The target is the ArpU family transcriptional regulator from Paenibacillus.

Target sequence: MIDRDTEIKVVALLVQINFSMVIDRKHPLTEQVIEVVKKMEPVDQQILMLKYLHIDSDSTSHTQIYNDMGLTEAVYRNSRLRGLTNLTKEMDFPFTITMKKRKRYSKKQ

Starting nanobody (VHH), numbered sequentially along the chain: DVQLQESGGGSVQAGGSLTLSCTASGLFAIFDTIGWYRQAPGKERELIATITFFGRTNYKDSVQGRFIITRDNTGDNTKSTVTLQMNRLKPEDTAVYYCNTENRLLREETWGQGTRVTVSS

Backbone model:
Amino acid sequence: MIDRDTEIKVVALLVQINFSMVIDRKHPLTEQVIEVVKKMEPVDQQILMLKYLHIDSDSTSHTQIYNDMGLTEAVYRNSRLRGLTNLTKEMDFPFTITMKKRKRYSKKQ
Amino acid sequence: DVQLQESGGGSVQAGGSLTLSCTASGLFAIFDTIGWYRQAPGKERELIATITFFGRTNYKDSVQGRFIITRDNTGDNTKSTVTLQMNRLKPEDTAVYYCNTENRLLREETWGQGTRVTVSS
């Protein structure tokens, strides 16, 4: 999964795309984002569309979305992050992509 | 490549009721704002009701309180059915009714073929 710094940058880009849509302007990355979102799991697709890529997104809270979808906050949060991560794997962004470090478990003899 | 299927038109006496249905099918179909328009003979097509993904509705004043728009979406995000319940119909409601879907992200718009509604006095 992408780390918090990358998540913030990906979300900022999606906000720019959404703003372009609201003012009826083309954003250069819109088509690439759409092509990746089309291939996502339905739950991830729905979350990303509602929170970031819909005309009402900027007035729609995380809580409203997961309540309307009948999801727990934890399932919503994991699905949202998975969708954002998939975007970074399938298209080029104008910033460095950084992933969360894996947890390591050490065994004591 | 949203596909639309309209149904429910026909003839009714004034004061009667009709229900129109519009099913939008295709990738992302459930996210579109769906609207009903009508066009009476010799008049321009007019927007009469809309519904968003979240169920927010807007009505033209001439139909407010008489028409009810509702929406049902599939869980796989590929199909949305919108119903327009038309009550206390008047001769002036006689028109061809069209459903319309608009995808603001793709900048695409799809129209149904139209369904005729005739209200006799």
């Amino acid at each position: 999964m992408i780390d918090r710094d990358t998540e913030i940058k990906v979300v900022a880009l999606l906000v720019q795309i959404n703003f372009s849509m609201v003012i009826d302007r083309k954003h250069p990355l819109t088509e690439q984002v759409i092509e990746v979102v089309k291939k996502m799991e339905p739950v991830d697709q729905q979350i990303l569309m509602l929170k970031y890529l819909h005309i009402d997104s900027d007035s729609t809270s995380h809580t409203q979305i997961y309540n309307d979808m009948g999801l727990t906050e934890a399932v919503y949060r994991n699905s949202r992050l998975r969708g954002l991560t998939n975007l970074t794997k399938e298209m080029d962004f104008p910033f460095t992509i950084t992933m969360k470090k894996r947890k390591r478990y050490s065994k004591k003899q | 490549d949203v596909q639309l299927q309209e149904s429910g038109g026909g003839s009714v006496q004034a004061g009667g009721s009709l229900t129109l249905s519009c099913t939008a099918s295709g990738l992302f179909a459930i996210f579109d704002t769906i609207g009903w328009y009508r066009q009476a003979p010799g008049k321009e097509r007019e927007l009469i009701a809309t519904i968003t993904f979240f169920g927010r509705t807007n009505y033209k004043d001439s139909v407010q309180g008489r028409f009810i728009i509702t929406r049902d979406n599939t869980g796989d995000n590929t199909k949305s059915t919108v119903t327009l319940q038309m009550n206390r119909l008047k001769p002036e409601d006689t028109a061809v009714y069209y459903c319309n879907t608009e995808n603001r992200l793709l900048r695409e718009e799809t129209w149904g073929q139209g369904t005729r509604v005739t209200v006799s006095s």

All structures and outcomes described here are computed predictions that have not been checked by experiment.

## Trial 1: positions 31 and 106

With Phe31Ala+Leu106Gly in the binder, predicted affinity falls below that of the starting design. Phe31, in CDR1, rests against the target's Gln46, Met49 and Leu50, and its backbone hydrogen-bonds to His54. Leu106, in CDR3, covers the target's Ile34. Both replacements strip away nonpolar surface, and the variant cannot be placed reliably on the target. Either could be responsible.

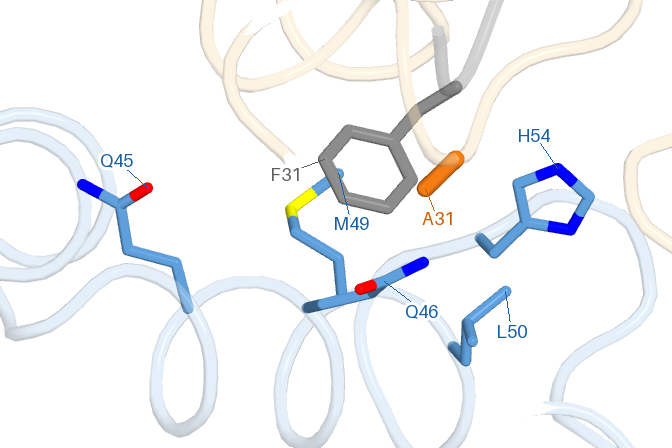
Phe31Ala, with the old side chain in gray, the new one in orange and target residues Gln45, Gln46, Met49, Leu50 and His54 in blue. In every panel, a dashed line is a polar contact in that particular model; only those that persist from model to model count as bonds in the text.

## Trial 2: position 31

Phe31Arg scores below the working design, which is still the starting sequence. The modelled complex is too uncertain to assign contacts to arginine. A flexible, charged side chain is probably a poor substitute for a ring lying on the target's nonpolar Met49 and Leu50.

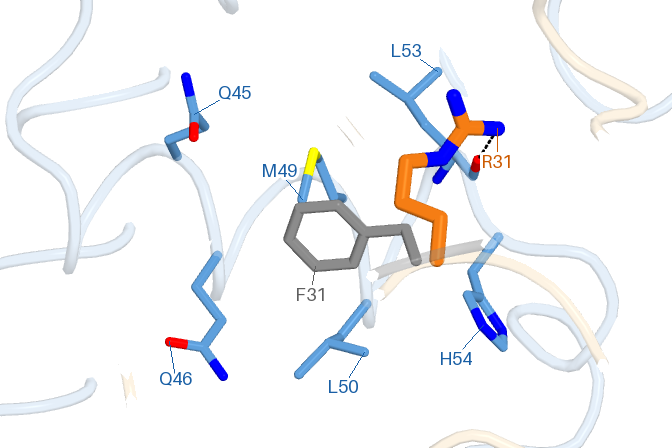
Phe31Arg among target residues including Gln46, Met49, Leu50 and Leu53.

## Trial 3: positions 31 and 53

Computed binding goes down with Phe31Gln+Phe53Met. The binder's Phe53, in CDR2, shares the target's Leu50 with Phe31. No dependable binding arrangement emerges once both rings give way to flexible chains. This patch may prefer aromatic surfaces, though the effects of the replacements cannot be separated.

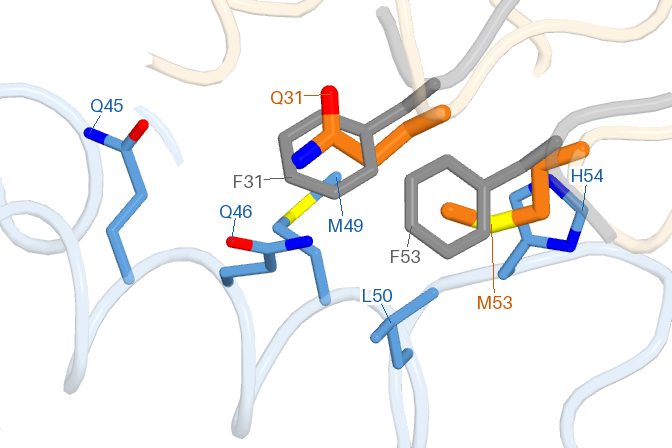
Phe31Gln+Phe53Met beside the target's Gln46, Met49, Leu50 and His54.

## Trial 4: positions 31 and 104

For Phe31Leu+Arg104Gln, predicted affinity is lower than for the working design. Arg104, in CDR3, originally leans on the target's Met21; the variant's contacts are uncertain. Leucine keeps position 31 hydrophobic, so hydrophobicity alone may not suffice against the target's Met49 and Leu50, but the accompanying replacement clouds that reading.

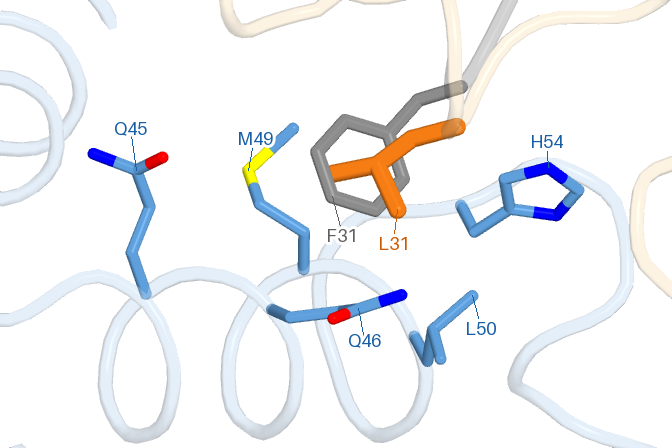
Phe31Leu near the target's Gln46, Met49, Leu50 and His54.

## Trial 5: position 104

Arg104Met leaves predicted affinity about level, and it is not adopted. Arginine lies against the target's Met21, whereas methionine only grazes it. In this design, position 104 seems to contribute little, which points tentatively to Phe31Leu as the cause of the previous drop.

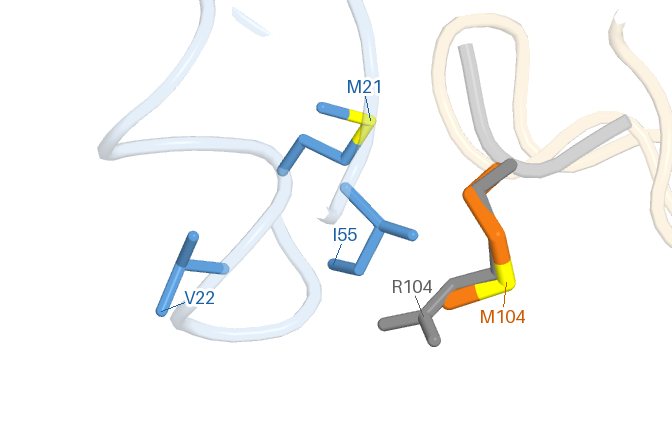
Arg104Met with the target's Met21, Val22 and Ile55.

## Trial 6: positions 28 and 56

Phe28Glu+Arg56Lys scores below the working design. Phe28, in CDR1, nestles among the target's Ile34, Val37, Lys38, Gln45 and Met49, while Arg56, in CDR2, forms a salt bridge with the target's Asp56. The variant has no trustworthy placement. Lysine preserves the positive charge, so putting glutamate into a largely nonpolar site looks the more disruptive change, although neither is tested alone.

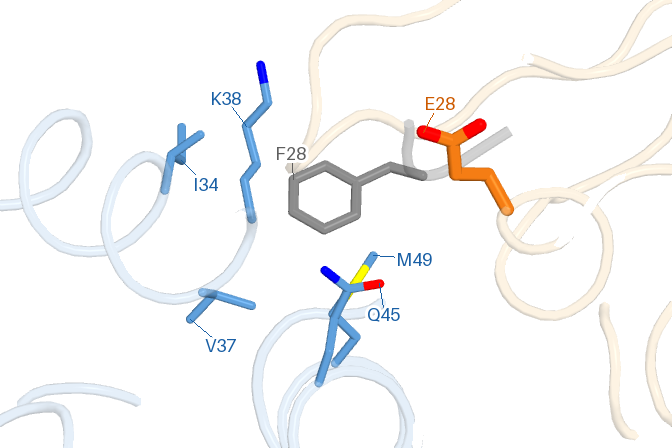
Phe28Glu amid the target's Ile34, Val37, Lys38, Gln45 and Met49.

## Trial 7: positions 31 and 33

Predicted affinity rises with Phe31Tyr+Thr33Ile, and both CDR1 replacements enter the working design. Tyrosine keeps a ring against the target's Gln46, Met49 and Leu50, though the backbone hydrogen bond to His54 disappears. Thr33 has no stable partner, whereas isoleucine reaches the target's Ile55, a natural hydrophobic pairing.

The binder's Thr52 also settles against the target's Ile55 and Asp56, hydrogen-bonding to the latter, while framework residue Asn77 loses its hydrogen bond to the backbone of the target's Pro42. The added packing plausibly explains the gain, but credit belongs to the pair.

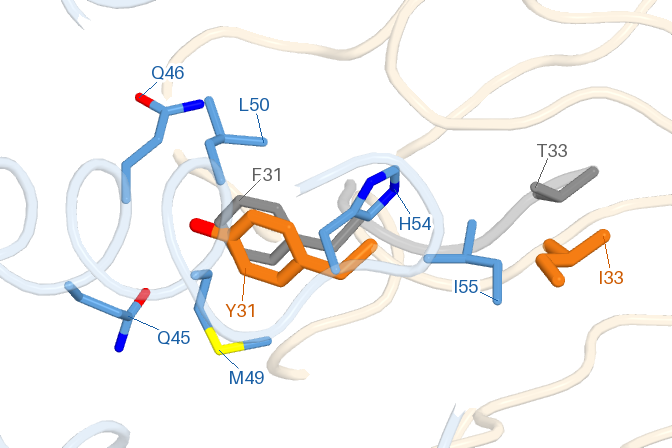
Phe31Tyr+Thr33Ile alongside target residues including Gln46, Met49, Leu50 and Ile55.

## Trial 8: position 53

Phe53Tyr scores above the working design and is carried forward. The ring still touches the target's Leu50 and His54, and now also meets Asp68 and hydrogen-bonds to Gln46 and Asp68. Tyrosine appears to suit a site where nonpolar surface borders polar groups: its ring preserves the packing while its hydroxyl finds new partners.

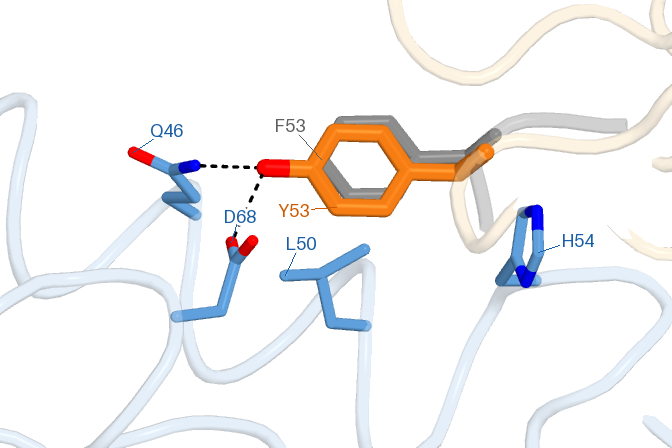
Phe53Tyr with the target's Gln46, Leu50, His54 and Asp68.

## Trial 9: position 105

With Leu105Val, computed binding goes down. In the working design, this CDR3 leucine spans the target's Met21, Thr30, Ile34, Met49 and Leu53. Valine retains only Met21 and Ile34. It is still hydrophobic, but apparently too short to fill the site.

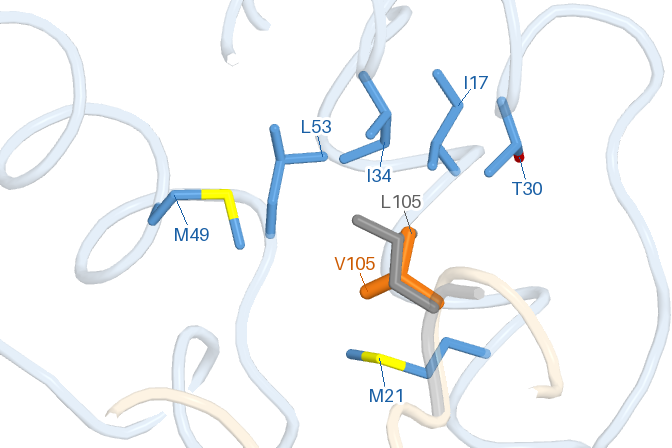
Leu105Val among target residues including Met21, Thr30, Ile34, Met49 and Leu53.

## Trial 10: positions 53 and 54

Predicted affinity falls sharply with Tyr53Lys+Phe54Thr. These replacements remove the tyrosine that hydrogen-bonds to the target's Gln46 and Asp68, and the neighboring ring that covers the target's Leu50, Thr60, Gln64, Ile65 and Asp68. Where the variant sits is unclear. Lysine and threonine probably cannot reproduce the broad surface of these adjacent CDR2 rings.

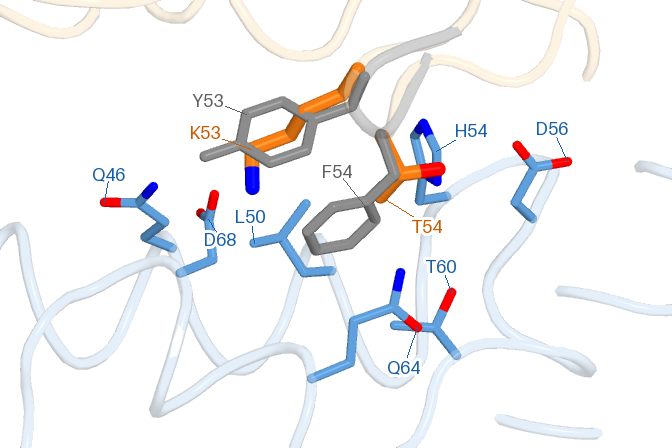
Tyr53Lys+Phe54Thr, overlaid on the earlier design's pose, with target residues including Gln46, Leu50, Thr60 and Asp68.

## Trial 11: positions 28 and 53

Phe28Asp+Tyr53Trp scores far below the working design. Aspartate gives up the phenylalanine's extensive packing and merely brushes the target's Gln45. Tryptophan keeps contact with the target's Leu50 and His54 and a hydrogen bond to Asp68, but not the one to Gln46.

Contacts change along CDR1 as well. The binder's Leu27 leaves the target's Lys38, and Tyr31 leaves Gln46 and Met49; new contacts from the binder's Ile30 and Asp32 evidently do not compensate. A short, charged residue at position 28 is the likelier culprit, but tryptophan may contribute.

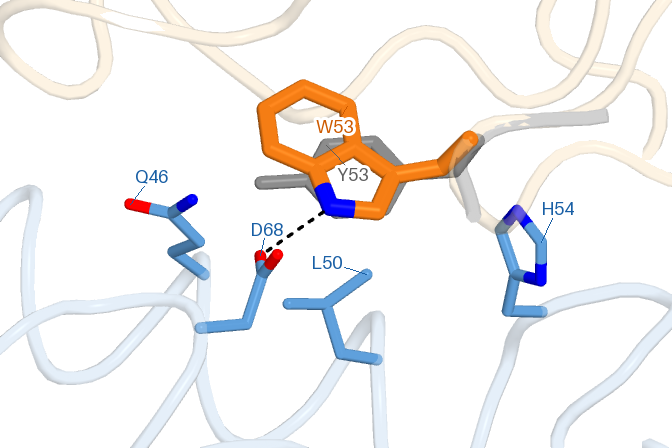
Tyr53Trp beside the target's Gln46, Leu50, His54 and Asp68.

## Trial 12: position 105

Predicted affinity is lower with Leu105Trp. Tryptophan lies against the target's Met21, Lys26 and Thr30, abandoning leucine's contacts with Ile34, Met49 and Leu53, and the binder shifts. Its Arg104 gains a salt bridge to the target's Asp24, but Phe28 loses the target's Gln45, and Thr52 loses its packing on Ile55 and hydrogen bond to Asp56. The ring seems too bulky to fit without disturbing other contacts.

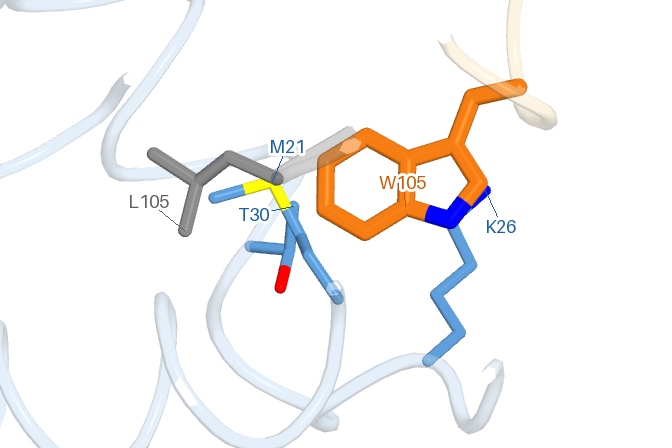
Leu105Trp, with the old binder overlaid on the new pose, near the target's Met21, Lys26 and Thr30.

## Trial 13: positions 57 and 107

Computed binding goes up with Thr57Ile+Arg107Gly, and the working design takes both. Position 57, in CDR2, has no persistent target contact before or after. In CDR3, glycine forfeits arginine's salt bridge to the target's Asp24 and its hydrogen bond to that residue's backbone. The binder's Arg104 now rests on Asp24, while its Glu102 brings a potentially repulsive negative charge close by. These contacts do not readily explain the improvement.

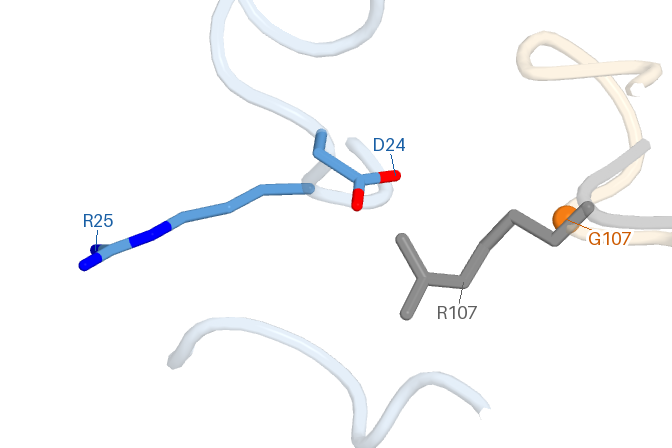
Arg107Gly with the target's Asp24 and Arg25.

## Trial 14: position 105

In the updated working design, Leu105Trp makes predicted affinity fall steeply. This time tryptophan touches the target's Ile17, Met21, Thr30, Ile34 and Leu53 and hydrogen-bonds to the Leu53 backbone, but loses Met49. The binder's Ile33 and Thr52 both come off the target's Ile55, and its Leu27 replaces Phe28 against Gln45. A large side chain can look well accommodated locally while, as seems likely here, costing more elsewhere.

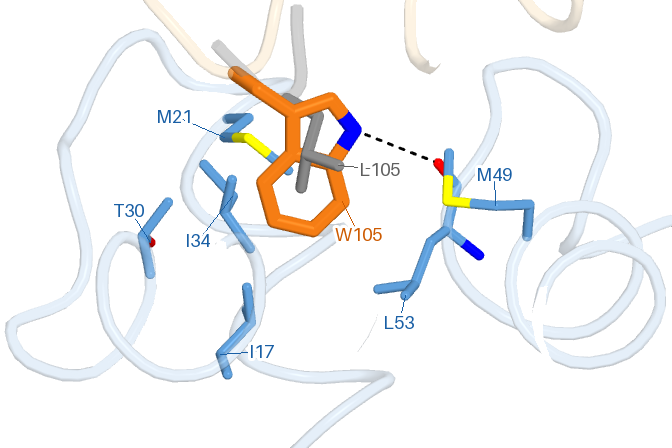
Leu105Trp amid the target's Ile17, Met21, Thr30, Ile34, Met49 and Leu53.

## Trial 15: position 32

Asp32Ala gives higher predicted affinity and joins the working design. Neither residue at this CDR1 position touches the target consistently, and the binder's Leu105 loses contact with the target's Thr30, so the contacts leave the gain unexplained. Removing a charge near the interface might reduce the cost of shedding water, but that is conjecture.

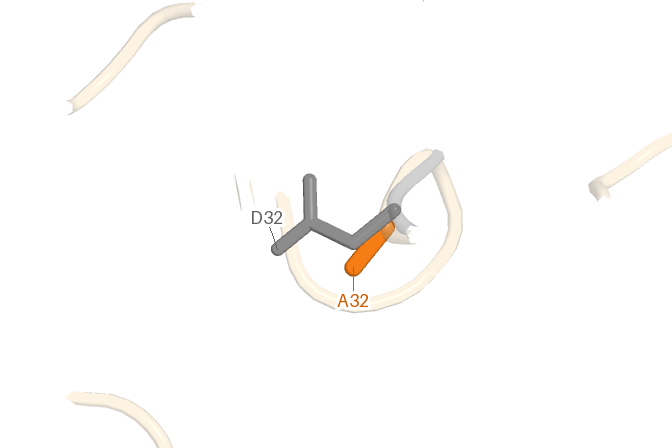
Asp32Ala, with no target residue near enough to be drawn.

## Trial 16: position 104

Arg104Leu scores far below the working design. By now, arginine hydrogen-bonds to the backbones of the target's Met21 and Val22, forms a salt bridge with Asp24 and lies against Met21, Asp24 and Ile55. Leucine keeps only the packing on Met21 and Ile55, although the binder's Glu102 is no longer close to Asp24.

The lost polar bonds probably explain the contrast with Arg104Met in trial 5, where arginine had none to lose. A position's tolerance can change as the design around it changes.

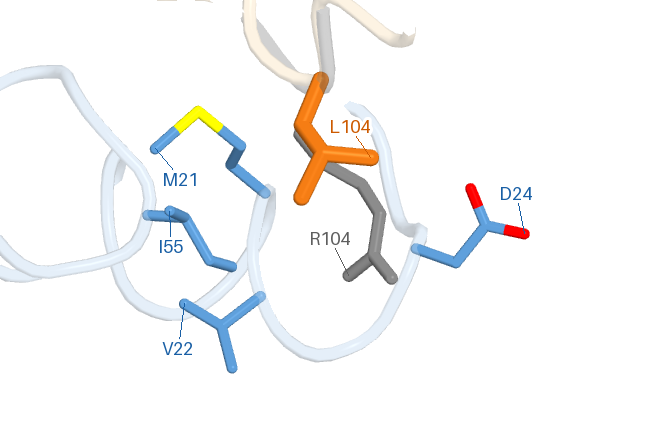
Arg104Leu beside the target's Met21, Val22, Asp24 and Ile55.

## Trial 17: positions 104 and 106

With Arg104Leu+Leu106Met, predicted affinity is much lower. Methionine takes over leucine's contact with the target's Ile34 and adds no new partner, while position 104 again loses its polar bonds. Since Arg104Leu alone causes a large drop, it probably accounts for this one too.

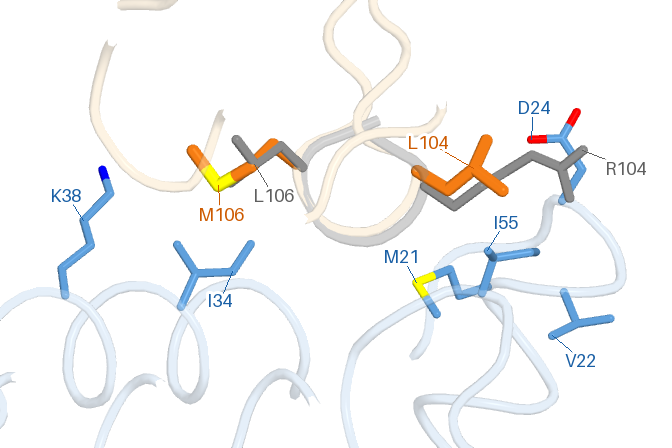
Arg104Leu+Leu106Met among target residues including Met21, Asp24, Ile34 and Ile55.

## Trial 18: position 53

Computed binding goes down sharply with Tyr53Arg. Arginine forms a salt bridge with the target's Asp68, but gives up tyrosine's packing on Leu50 and hydrogen bond to Gln46. The binder's Asn77 also loses its hydrogen bond to Gln46, and its Arg104 separates from the target's Asp24. Matching a nearby charge apparently cannot replace a ring that serves both polar and nonpolar neighbors.

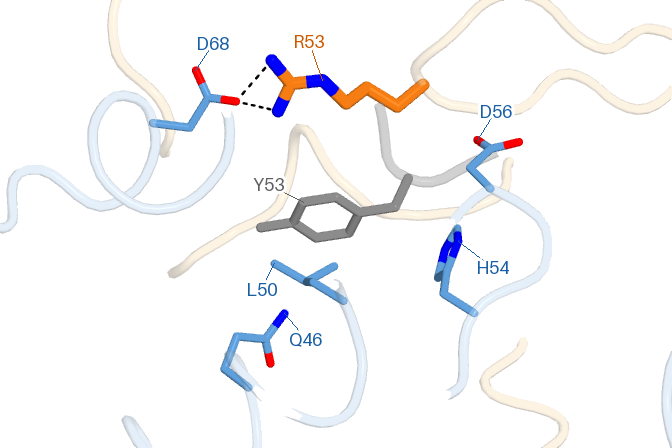
Tyr53Arg with the target's Gln46, Leu50, His54, Asp56 and Asp68.

## What this target wants from a binder

The best design overall is the working design from trial 15, carrying Phe31Tyr+Asp32Ala+Thr33Ile+Phe53Tyr+Thr57Ile+Arg107Gly. Its predicted affinity is far higher than the starting design's, and its interface is modelled with confidence.

Final sequence: DVQLQESGGGSVQAGGSLTLSCTASGLFAIYAIIGWYRQAPGKERELIATITYFGRINYKDSVQGRFIITRDNTGDNTKSTVTLQMNRLKPEDTAVYYCNTENRLLGEETWGQGTRVTVSS

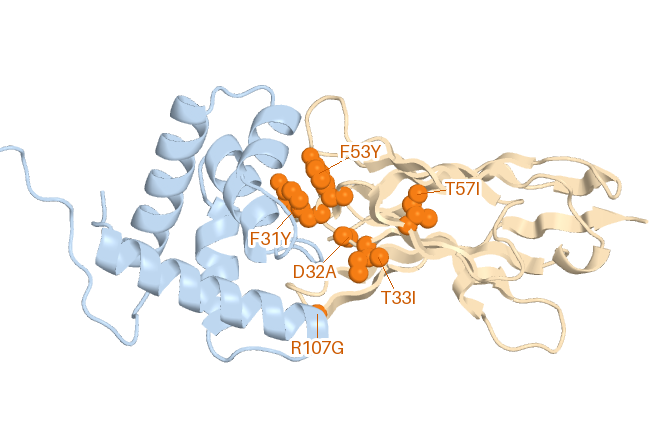
The whole final complex, with the target in pale blue, the binder in pale orange and side chains that differ from the start as orange spheres.

The predictions favor a binder that lays aromatic rings on the target's helices: Phe28 against Val37, Lys38, Gln45 and Met49, Tyr31 against Gln46, Met49 and Leu50, and Phe54 around Leu50 and Ile65. At binder position 53 they favor tyrosine, which combines packing with hydrogen bonds to the target's Gln46 and Asp68.

In CDR3, the preferred residues are a medium-sized leucine at 105, for the target's Met21, Ile34, Met49 and Leu53, and arginine at 104 once it engages the target's Asp24 and nearby backbone. The binder's Ile33, Thr52 and Arg56 complement the target's loop at Ile55 and Asp56 with packing, a hydrogen bond and a salt bridge. The binder's Ala32, and Ile57 together with Gly107, are also favored, for unclear reasons.

The predictions argue against shrinking or greatly enlarging Leu105, trading the polar bonds of Arg104 for packing alone, and putting arginine at 31 or 53. Less directly, because the evidence comes from paired replacements, they also discourage acidic residues at 28 and loss of the ring at 54.